User: A tryptophan on a loop, with a tyrosine close by, marks this site on a bacterial Fido domain-containing protein. What does a minibinder need to fit there?

The target: MKTIHTLTVPDMMWVNAQVCGGQQPWDYATLEEAVFNQYAHGGNHDLAGQAARFLIGFGKLRPFKMGNEATAFVGLVAFLAMNGKGLHLEDADAAAWVENLMAEQAHDGAKAKIEVILEEHGQHGHYGVPDVQGILREALATYPKAVSELKAKGHVAAIA

The starting binder: VLDSDEEPELFAAVQLALDVAGGGPDPEDVERAQEQILAQRDSASPDGRRLLEDFYAYLSRFER

Model: Every structure and every effect on binding described here is computed, not measured. The binder's opening loop lies along the target's Trp26 and Tyr28, while its first and third helices cover a patch around the target's Pro10, Met13 and Trp14. Edited residues always belong to the binder, and the partners they touch to the target.

User: Leu18, in the first helix, rests against the target's Met13, Trp14 and Gln23. What does Leu18Ala do?

Model: The mutant is predicted to bind far more weakly than the start, and no reliable bound arrangement emerges. Alanine's lone methyl group probably leaves a hollow in the hydrophobic middle of the interface.

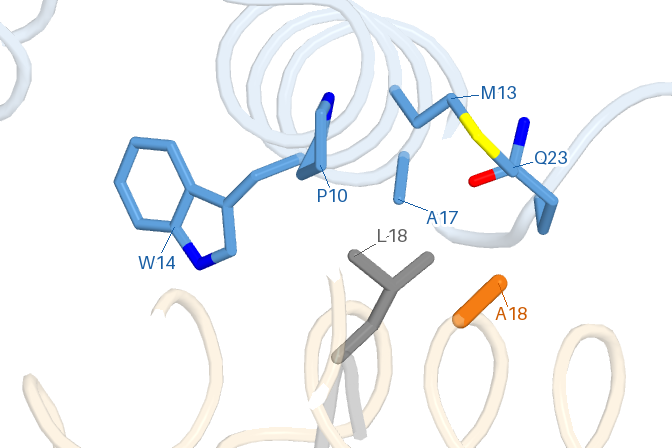
Leu18Ala, with the old side chain gray, the new one orange, and target residues, including Met13, Trp14 and Gln23, blue. In every panel, a dashed line is a polar contact in that particular model; some don't hold up in repeat predictions, and the text doesn't count them.

User: And Leu18Met, facing those same residues?

Model: It comes out behind in the prediction. Methionine keeps leucine's partners and adds Ala17, but the binder's Ala21 loses its backbone hydrogen bond to the target's Arg137. The longer chain may nudge the helix out of place.

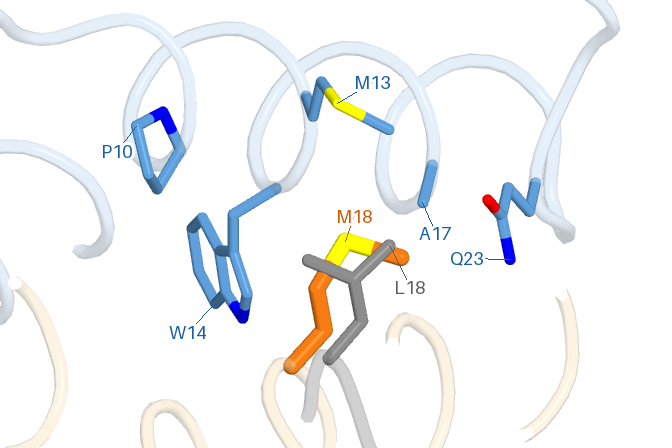
Leu18Met beside the target's Met13, Trp14, Ala17 and Gln23.

User: What about Leu10Ala + Asp47Ser + Tyr58Phe? Leu10 touches Trp26, and in the third helix Asp47 touches Tyr28 while Tyr58 meets Pro10 and Asp11.

Model: Predicted binding is reduced. Ser47 still reaches Tyr28, but Ala10 lets go of Trp26 and Phe58 keeps only Pro10. Either loss could be responsible.

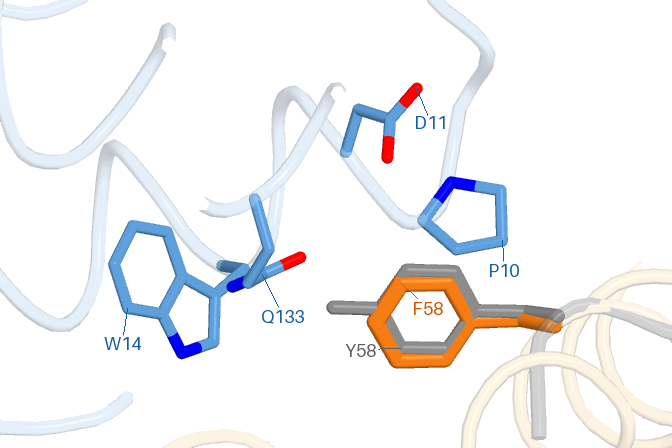
Tyr58Phe near the target's Pro10 and Asp11.

User: Phe11 lies against Gln23 and Gln24, Asp54 against Pro10, and Phe55 against Pro10 and Met13. How does Phe11Leu + Asp54Glu + Phe55Met fare?

Model: It scores below the start. Leu11 shifts to Trp26, Met55 loses Met13, and Glu54 hydrogen-bonds to Tyr28 but approaches the negative Glu32. The binder's opening loop also loses its backbone pairing with the target, so the cost may be shared.

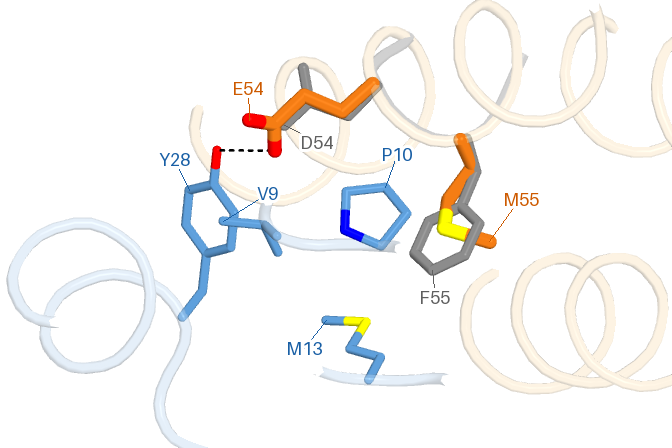
Asp54Glu + Phe55Met with the target's Val9, Pro10, Met13 and Tyr28.

User: Gly22, late in the first helix, only grazes Trp14 and Arg137. What happens with Gly22Thr?

Model: This mutant is predicted to bind more tightly and becomes the running best. Thr22 hydrogen-bonds to Trp14 and Gln18, and through its backbone to Arg137. A small hydroxyl-bearing side chain seems to satisfy polar groups that glycine cannot reach.

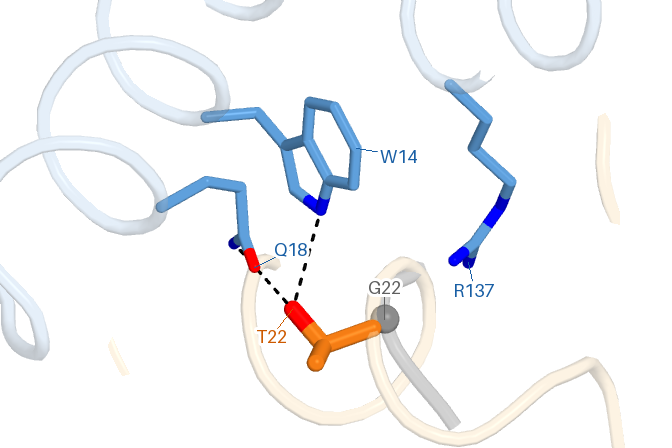
Gly22Thr with the target's Trp14, Gln18 and Arg137.

User: On that background, what of Ser4Thr + Leu18Phe + Leu51Phe? Ser4 hydrogen-bonds to Trp26, Leu18 meets Met13, Trp14 and Gln23, and Leu51 spans Met13, Trp26 and Tyr28.

Model: The predicted effect is strongly negative. Thr4 trades its bonds to Trp26 for contact with Pro25, Phe18 swaps Gln23 for Ala17, and Phe51 loses Met13. The added rings may overcrowd the center.

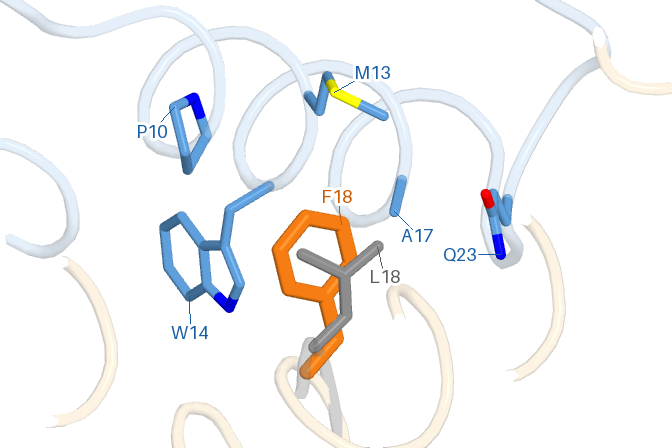
Leu18Phe beside the target's Met13, Trp14 and Ala17.

User: And Phe11Ser + Arg50Ile + Tyr58Glu? Phe11 contacts Gln23, Arg50 touches Tyr28 and forms a salt bridge with Glu32, and Tyr58 covers Pro10.

Model: It comes out far behind the running best in the prediction. Ser11 and Ile50 hardly reach the target, the salt bridge disappears, and Glu58 sits near the like-charged Asp11. Lost packing and repulsion plausibly add up.

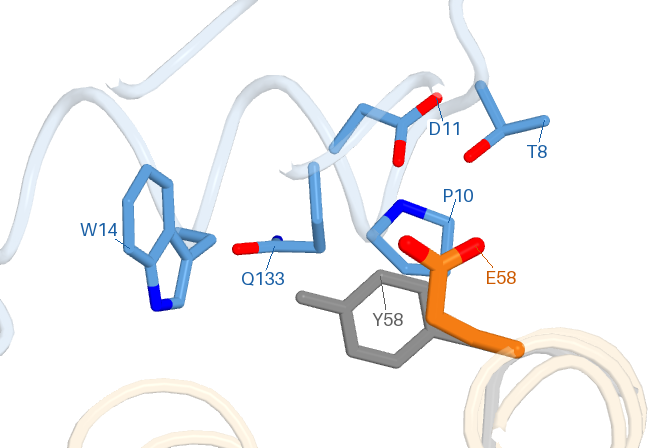
Tyr58Glu near the target's Thr8, Pro10 and Asp11.

User: The binder's Glu9, Gly23 and Glu53 have no lasting contact with the target. What does Glu9Arg + Gly23Ala + Glu53Asn give?

Model: Predicted binding is improved, and all three edits join the running best. The contacts do not explain it: none of the new residues engages the target, and the binder's Ser4 loses its hold on Trp26. A steadier helix or a less negative binder might help, but both are guesses.

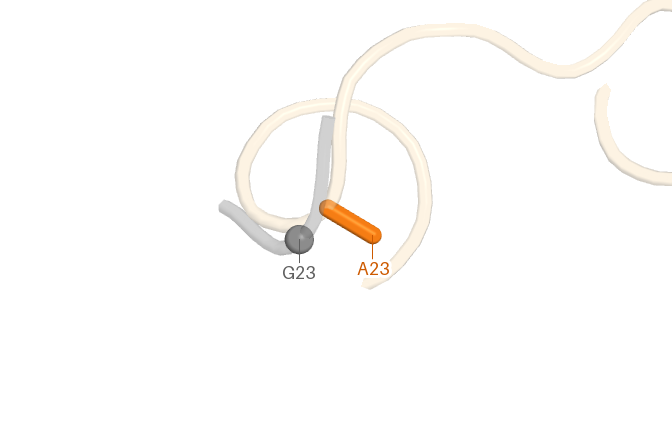
Gly23Ala, with no target residue near enough to draw.

User: Now Phe11 touches Gln23, Asp47 has no steady partner, and Leu51 touches Trp26 and Tyr28. How about Phe11Leu + Asp47Glu + Leu51Asn?

Model: The mutant is predicted to bind much more weakly. Leu11 again moves to Trp26, Glu47 merely brushes Tyr28, and Asn51 loses Trp26. The binder's Val14 and Leu18 also come off Met13. A polar amide probably suits this greasy patch poorly, though that edit is not isolated.

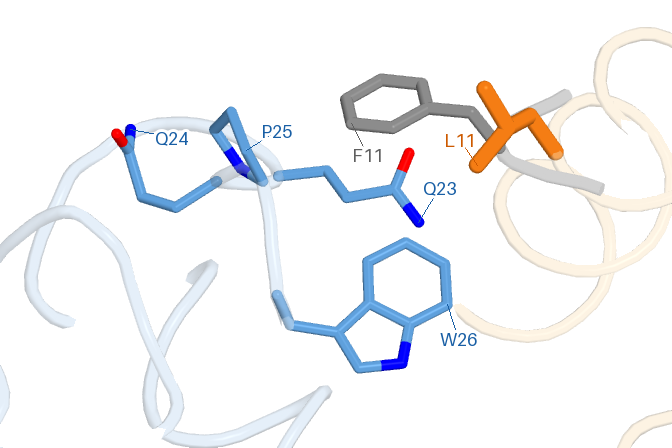
Phe11Leu along the target's loop from Gln23 to Trp26.

User: What about Phe11Arg + Asp54Ala + Phe55Ile? Phe11 meets Gln23, Asp54 touches Pro10 and bonds to Tyr28 near Glu32, and Phe55 covers Pro10 and Met13.

Model: Predicted binding is essentially unchanged, so the running best stays. Arg11 keeps Gln23 and bonds to the backbone of Gln24, while Ala54 and Ile55 touch only Pro10. The binder's Leu51 picks up Met13, perhaps compensating.

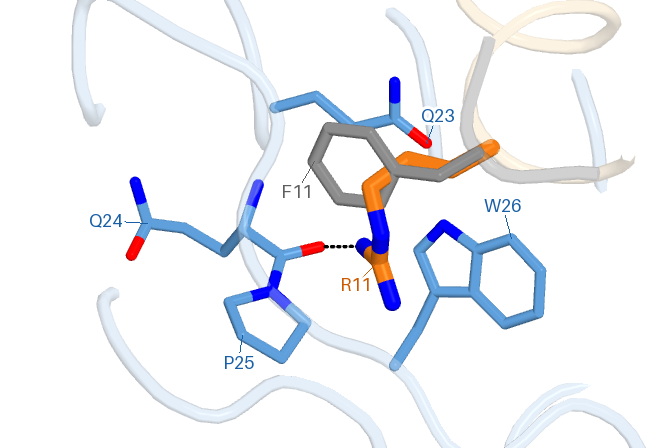
Phe11Arg beside the target's Gln23, Gln24 and Trp26.

User: Leu18 sits on Met13 and Trp14, Phe55 on Pro10 and Met13, and Arg61 pairs with Asp11 while touching Val132. What follows from Leu18Gln + Phe55Tyr + Arg61Leu?

Model: It scores far below the running best, and the binder cannot be placed with confidence. Putting polar groups in the hydrophobic center while removing a salt bridge is probably too much, but the blame cannot be apportioned.

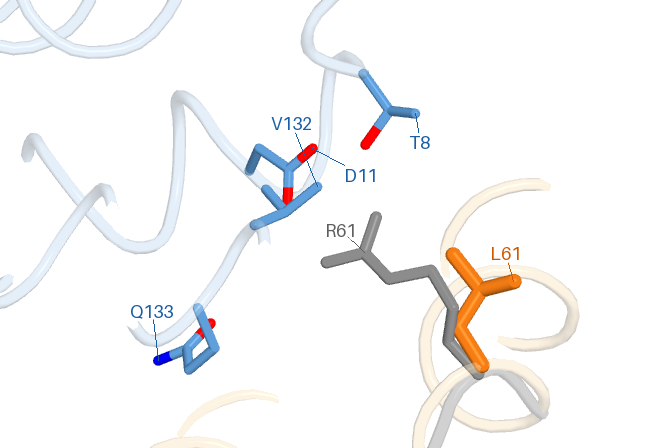
Arg61Leu, laid onto the earlier design's pose, near the target's Asp11 and Val132.

User: And Tyr58Asp alone, where the ring lies against Pro10 and Asp11?

Model: Predicted binding is greatly reduced. Asp58 keeps Pro10 and gains a hydrogen bond to Thr8, but puts its charge beside Asp11, and the binder's Val14 and Leu18 lose Met13. Repulsion and reduced nonpolar cover are likely causes, consistent with the mutant carrying Tyr58Glu.

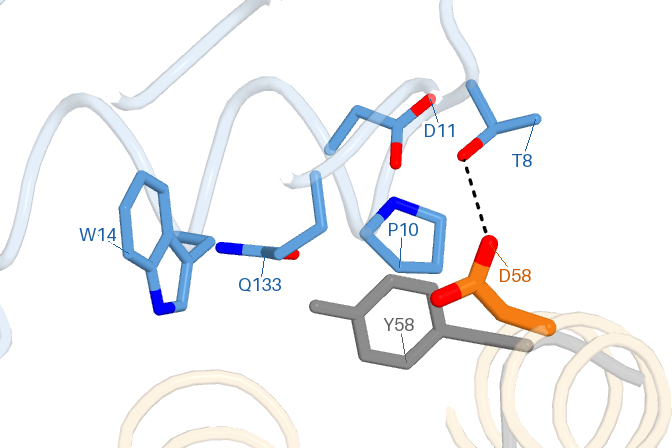
Tyr58Asp with the target's Thr8, Pro10 and Asp11.

User: Asp47 still lacks a steady partner. What does Asp47Met do?

Model: It scores about level with the running best and is not kept. Met47 reaches Tyr28 while the binder's Leu2 slips off Trp26, so gain and loss may cancel.

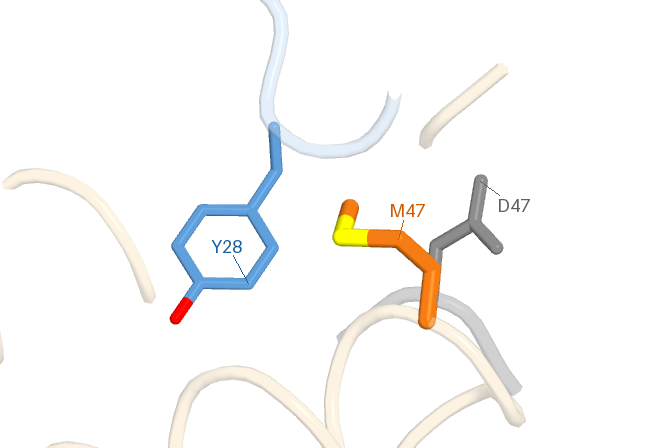
Asp47Met beside the target's Tyr28.

User: How about Leu18Thr + Phe55Leu + Tyr58Met? Leu18 touches Met13 and Trp14, Phe55 touches Pro10 and Met13, and Tyr58 touches Pro10 and Asp11.

Model: The predicted effect is neutral, and the running best stands. Thr18 keeps Trp14, Leu55 and Met58 keep Pro10, and the binder's Leu51 takes up Met13. Smaller uncharged residues appear tolerable here when a neighbor helps cover the patch.

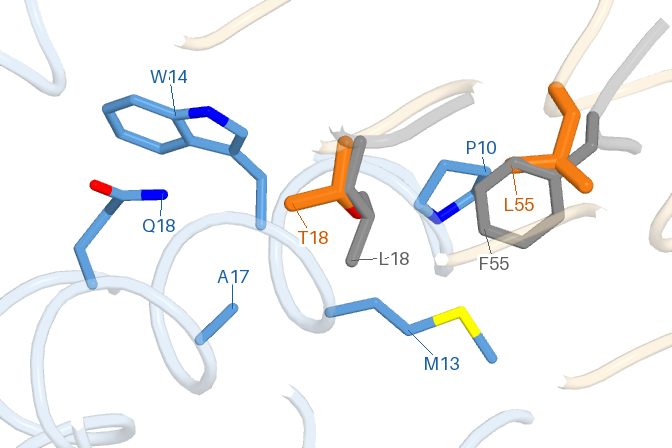
Leu18Thr + Phe55Leu with the target's Pro10, Met13 and Trp14.

User: What of Asp54Ala by itself? The aspartate touches Pro10 and hydrogen-bonds to Tyr28, close to Glu32.

Model: It comes out roughly even in the prediction and is not carried forward. Ala54 retains only Pro10. Relief from charge repulsion may offset the lost hydrogen bond.

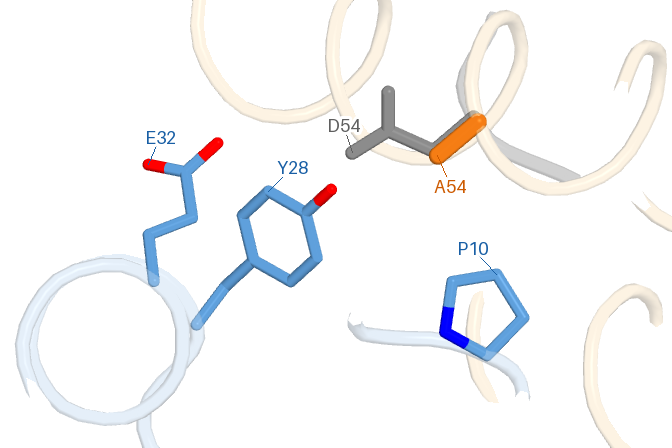
Asp54Ala with the target's Pro10, Tyr28 and Glu32.

User: Phe11 leans on Gln23 and bonds to it through its own backbone. What does Phe11Tyr change?

Model: Predicted binding is about the same, so phenylalanine stays. Tyr11 adds a hydrogen bond to the backbone of Gln23, and the binder's opening loop regains backbone pairing with Trp26 and Tyr28. Such bonds may do little more than replace those made with water.

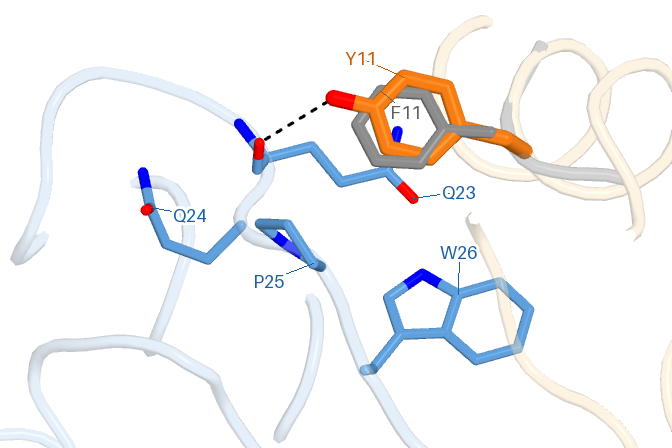
Phe11Tyr along the target's loop from Gln23 to Trp26.

User: Leu2 touches Trp26, Glu7 has no steady partner, and Phe62 just skims Gln133. How does Leu2Phe + Glu7Leu + Phe62Leu fare?

Model: It comes out ahead in the prediction and becomes the running best. Phe2 spans Trp26 and Tyr28, Leu7 and the unedited Phe11 both reach Trp26, and Leu62 settles against Gln133. Fuller burial of the target's tryptophan is a plausible reason, although no single edit can be credited.

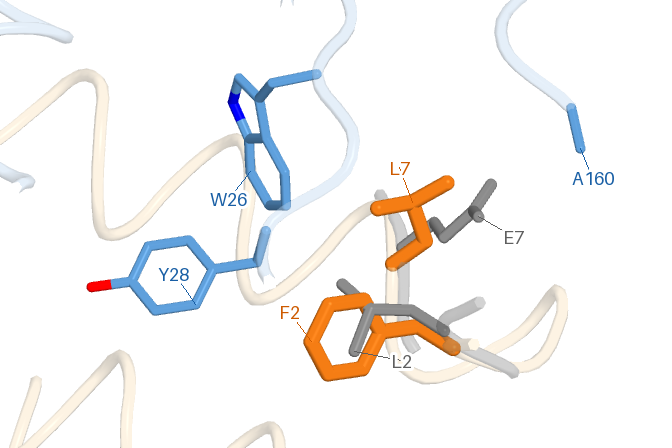
Leu2Phe + Glu7Leu with the target's Trp26 and Tyr28.

User: From there, what about Leu10Trp + Phe11His + Asp54Pro? Leu10 grazes Trp26, Phe11 covers Gln23, Gln24 and Trp26, and Asp54 meets Pro10 and Tyr28.

Model: The predicted effect is negative. Trp10 lies against Trp26, but His11 keeps only Gln23, and Pro54 loses the bond to Tyr28. Since alanine loses that bond harmlessly, proline's strain on the helix or histidine's reduced packing seems a likelier cause.

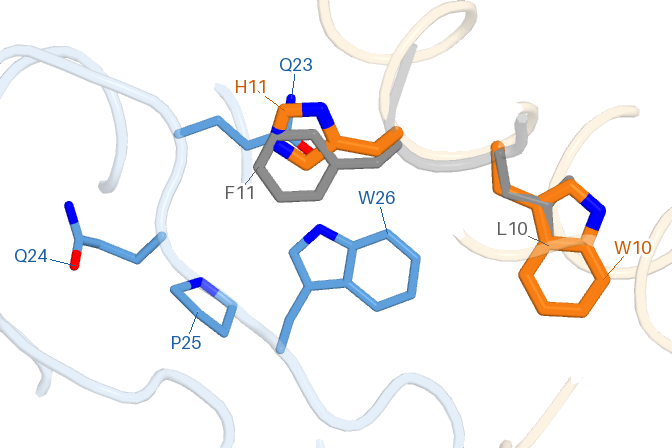
Leu10Trp + Phe11His beside the target's Gln23, Gln24 and Trp26.

User: And Phe2Leu + Thr22Phe + Tyr58Trp? Phe2 covers Trp26 and Tyr28, Thr22 bonds to Trp14, Gln18 and Arg137, and Tyr58 touches Pro10 and Asp11.

Model: The mutant scores below the running best. Leu2 loses Tyr28, and Phe22 rests on Gln18 without threonine's hydrogen bonds. Trp58 gains Trp14 and a hydrogen bond to Asp11, but any benefit seems outweighed.

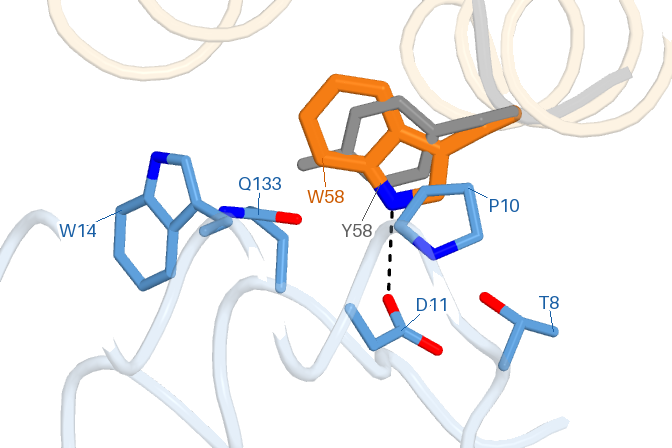
Tyr58Trp with the target's Pro10, Asp11 and Trp14.

User: Which design is best overall?

Model: The one carrying Leu2Phe + Glu7Leu + Glu9Arg + Gly22Thr + Gly23Ala + Glu53Asn + Phe62Leu. It scores far above the start, with a confidently predicted interface.

Its sequence: VFDSDELPRLFAAVQLALDVATAGPDPEDVERAQEQILAQRDSASPDGRRLLNDFYAYLSRLER

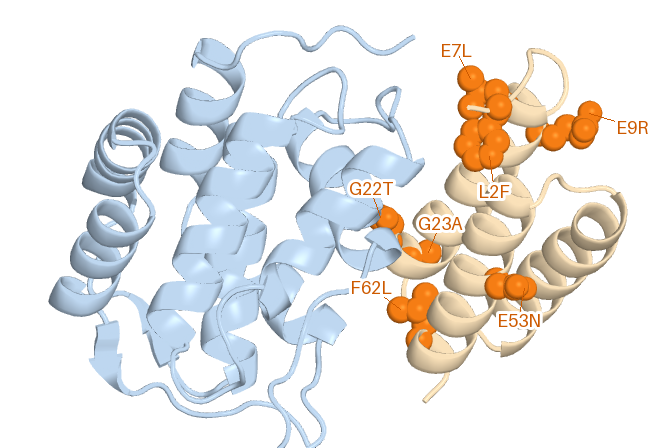
The final complex, with the target pale blue, the binder pale orange, and side chains that differ from the start as orange spheres.

User: So what does this target want from a binder?

Model: The predictions favor hydrophobic cover for the target's Trp26 and Tyr28, supplied by the binder's Phe2, Leu7, Phe11 and Leu51. Binder position 11 also accepts tyrosine or, alongside other edits, arginine, both of which still reach Gln23. Over the target's Met13 and Trp14, position 18 prefers leucine to alanine or methionine, with threonine tolerated in one combination. At position 22, a small hydrogen-bonding threonine gives the only gain traced to a single edit.

On the third helix, they favor uncharged, largely nonpolar side chains at 55 and 58 over the target's Pro10. The binder's Arg50 and Arg61 complement Glu32 and Asp11, though neither is tested alone, while positions 47 and 54 allow some latitude. The predictions argue against an acid at 58 or a cavity at 18 and, less certainly, against amides or bulky rings at 18 and 51, a large ring at 22, and proline within the helix.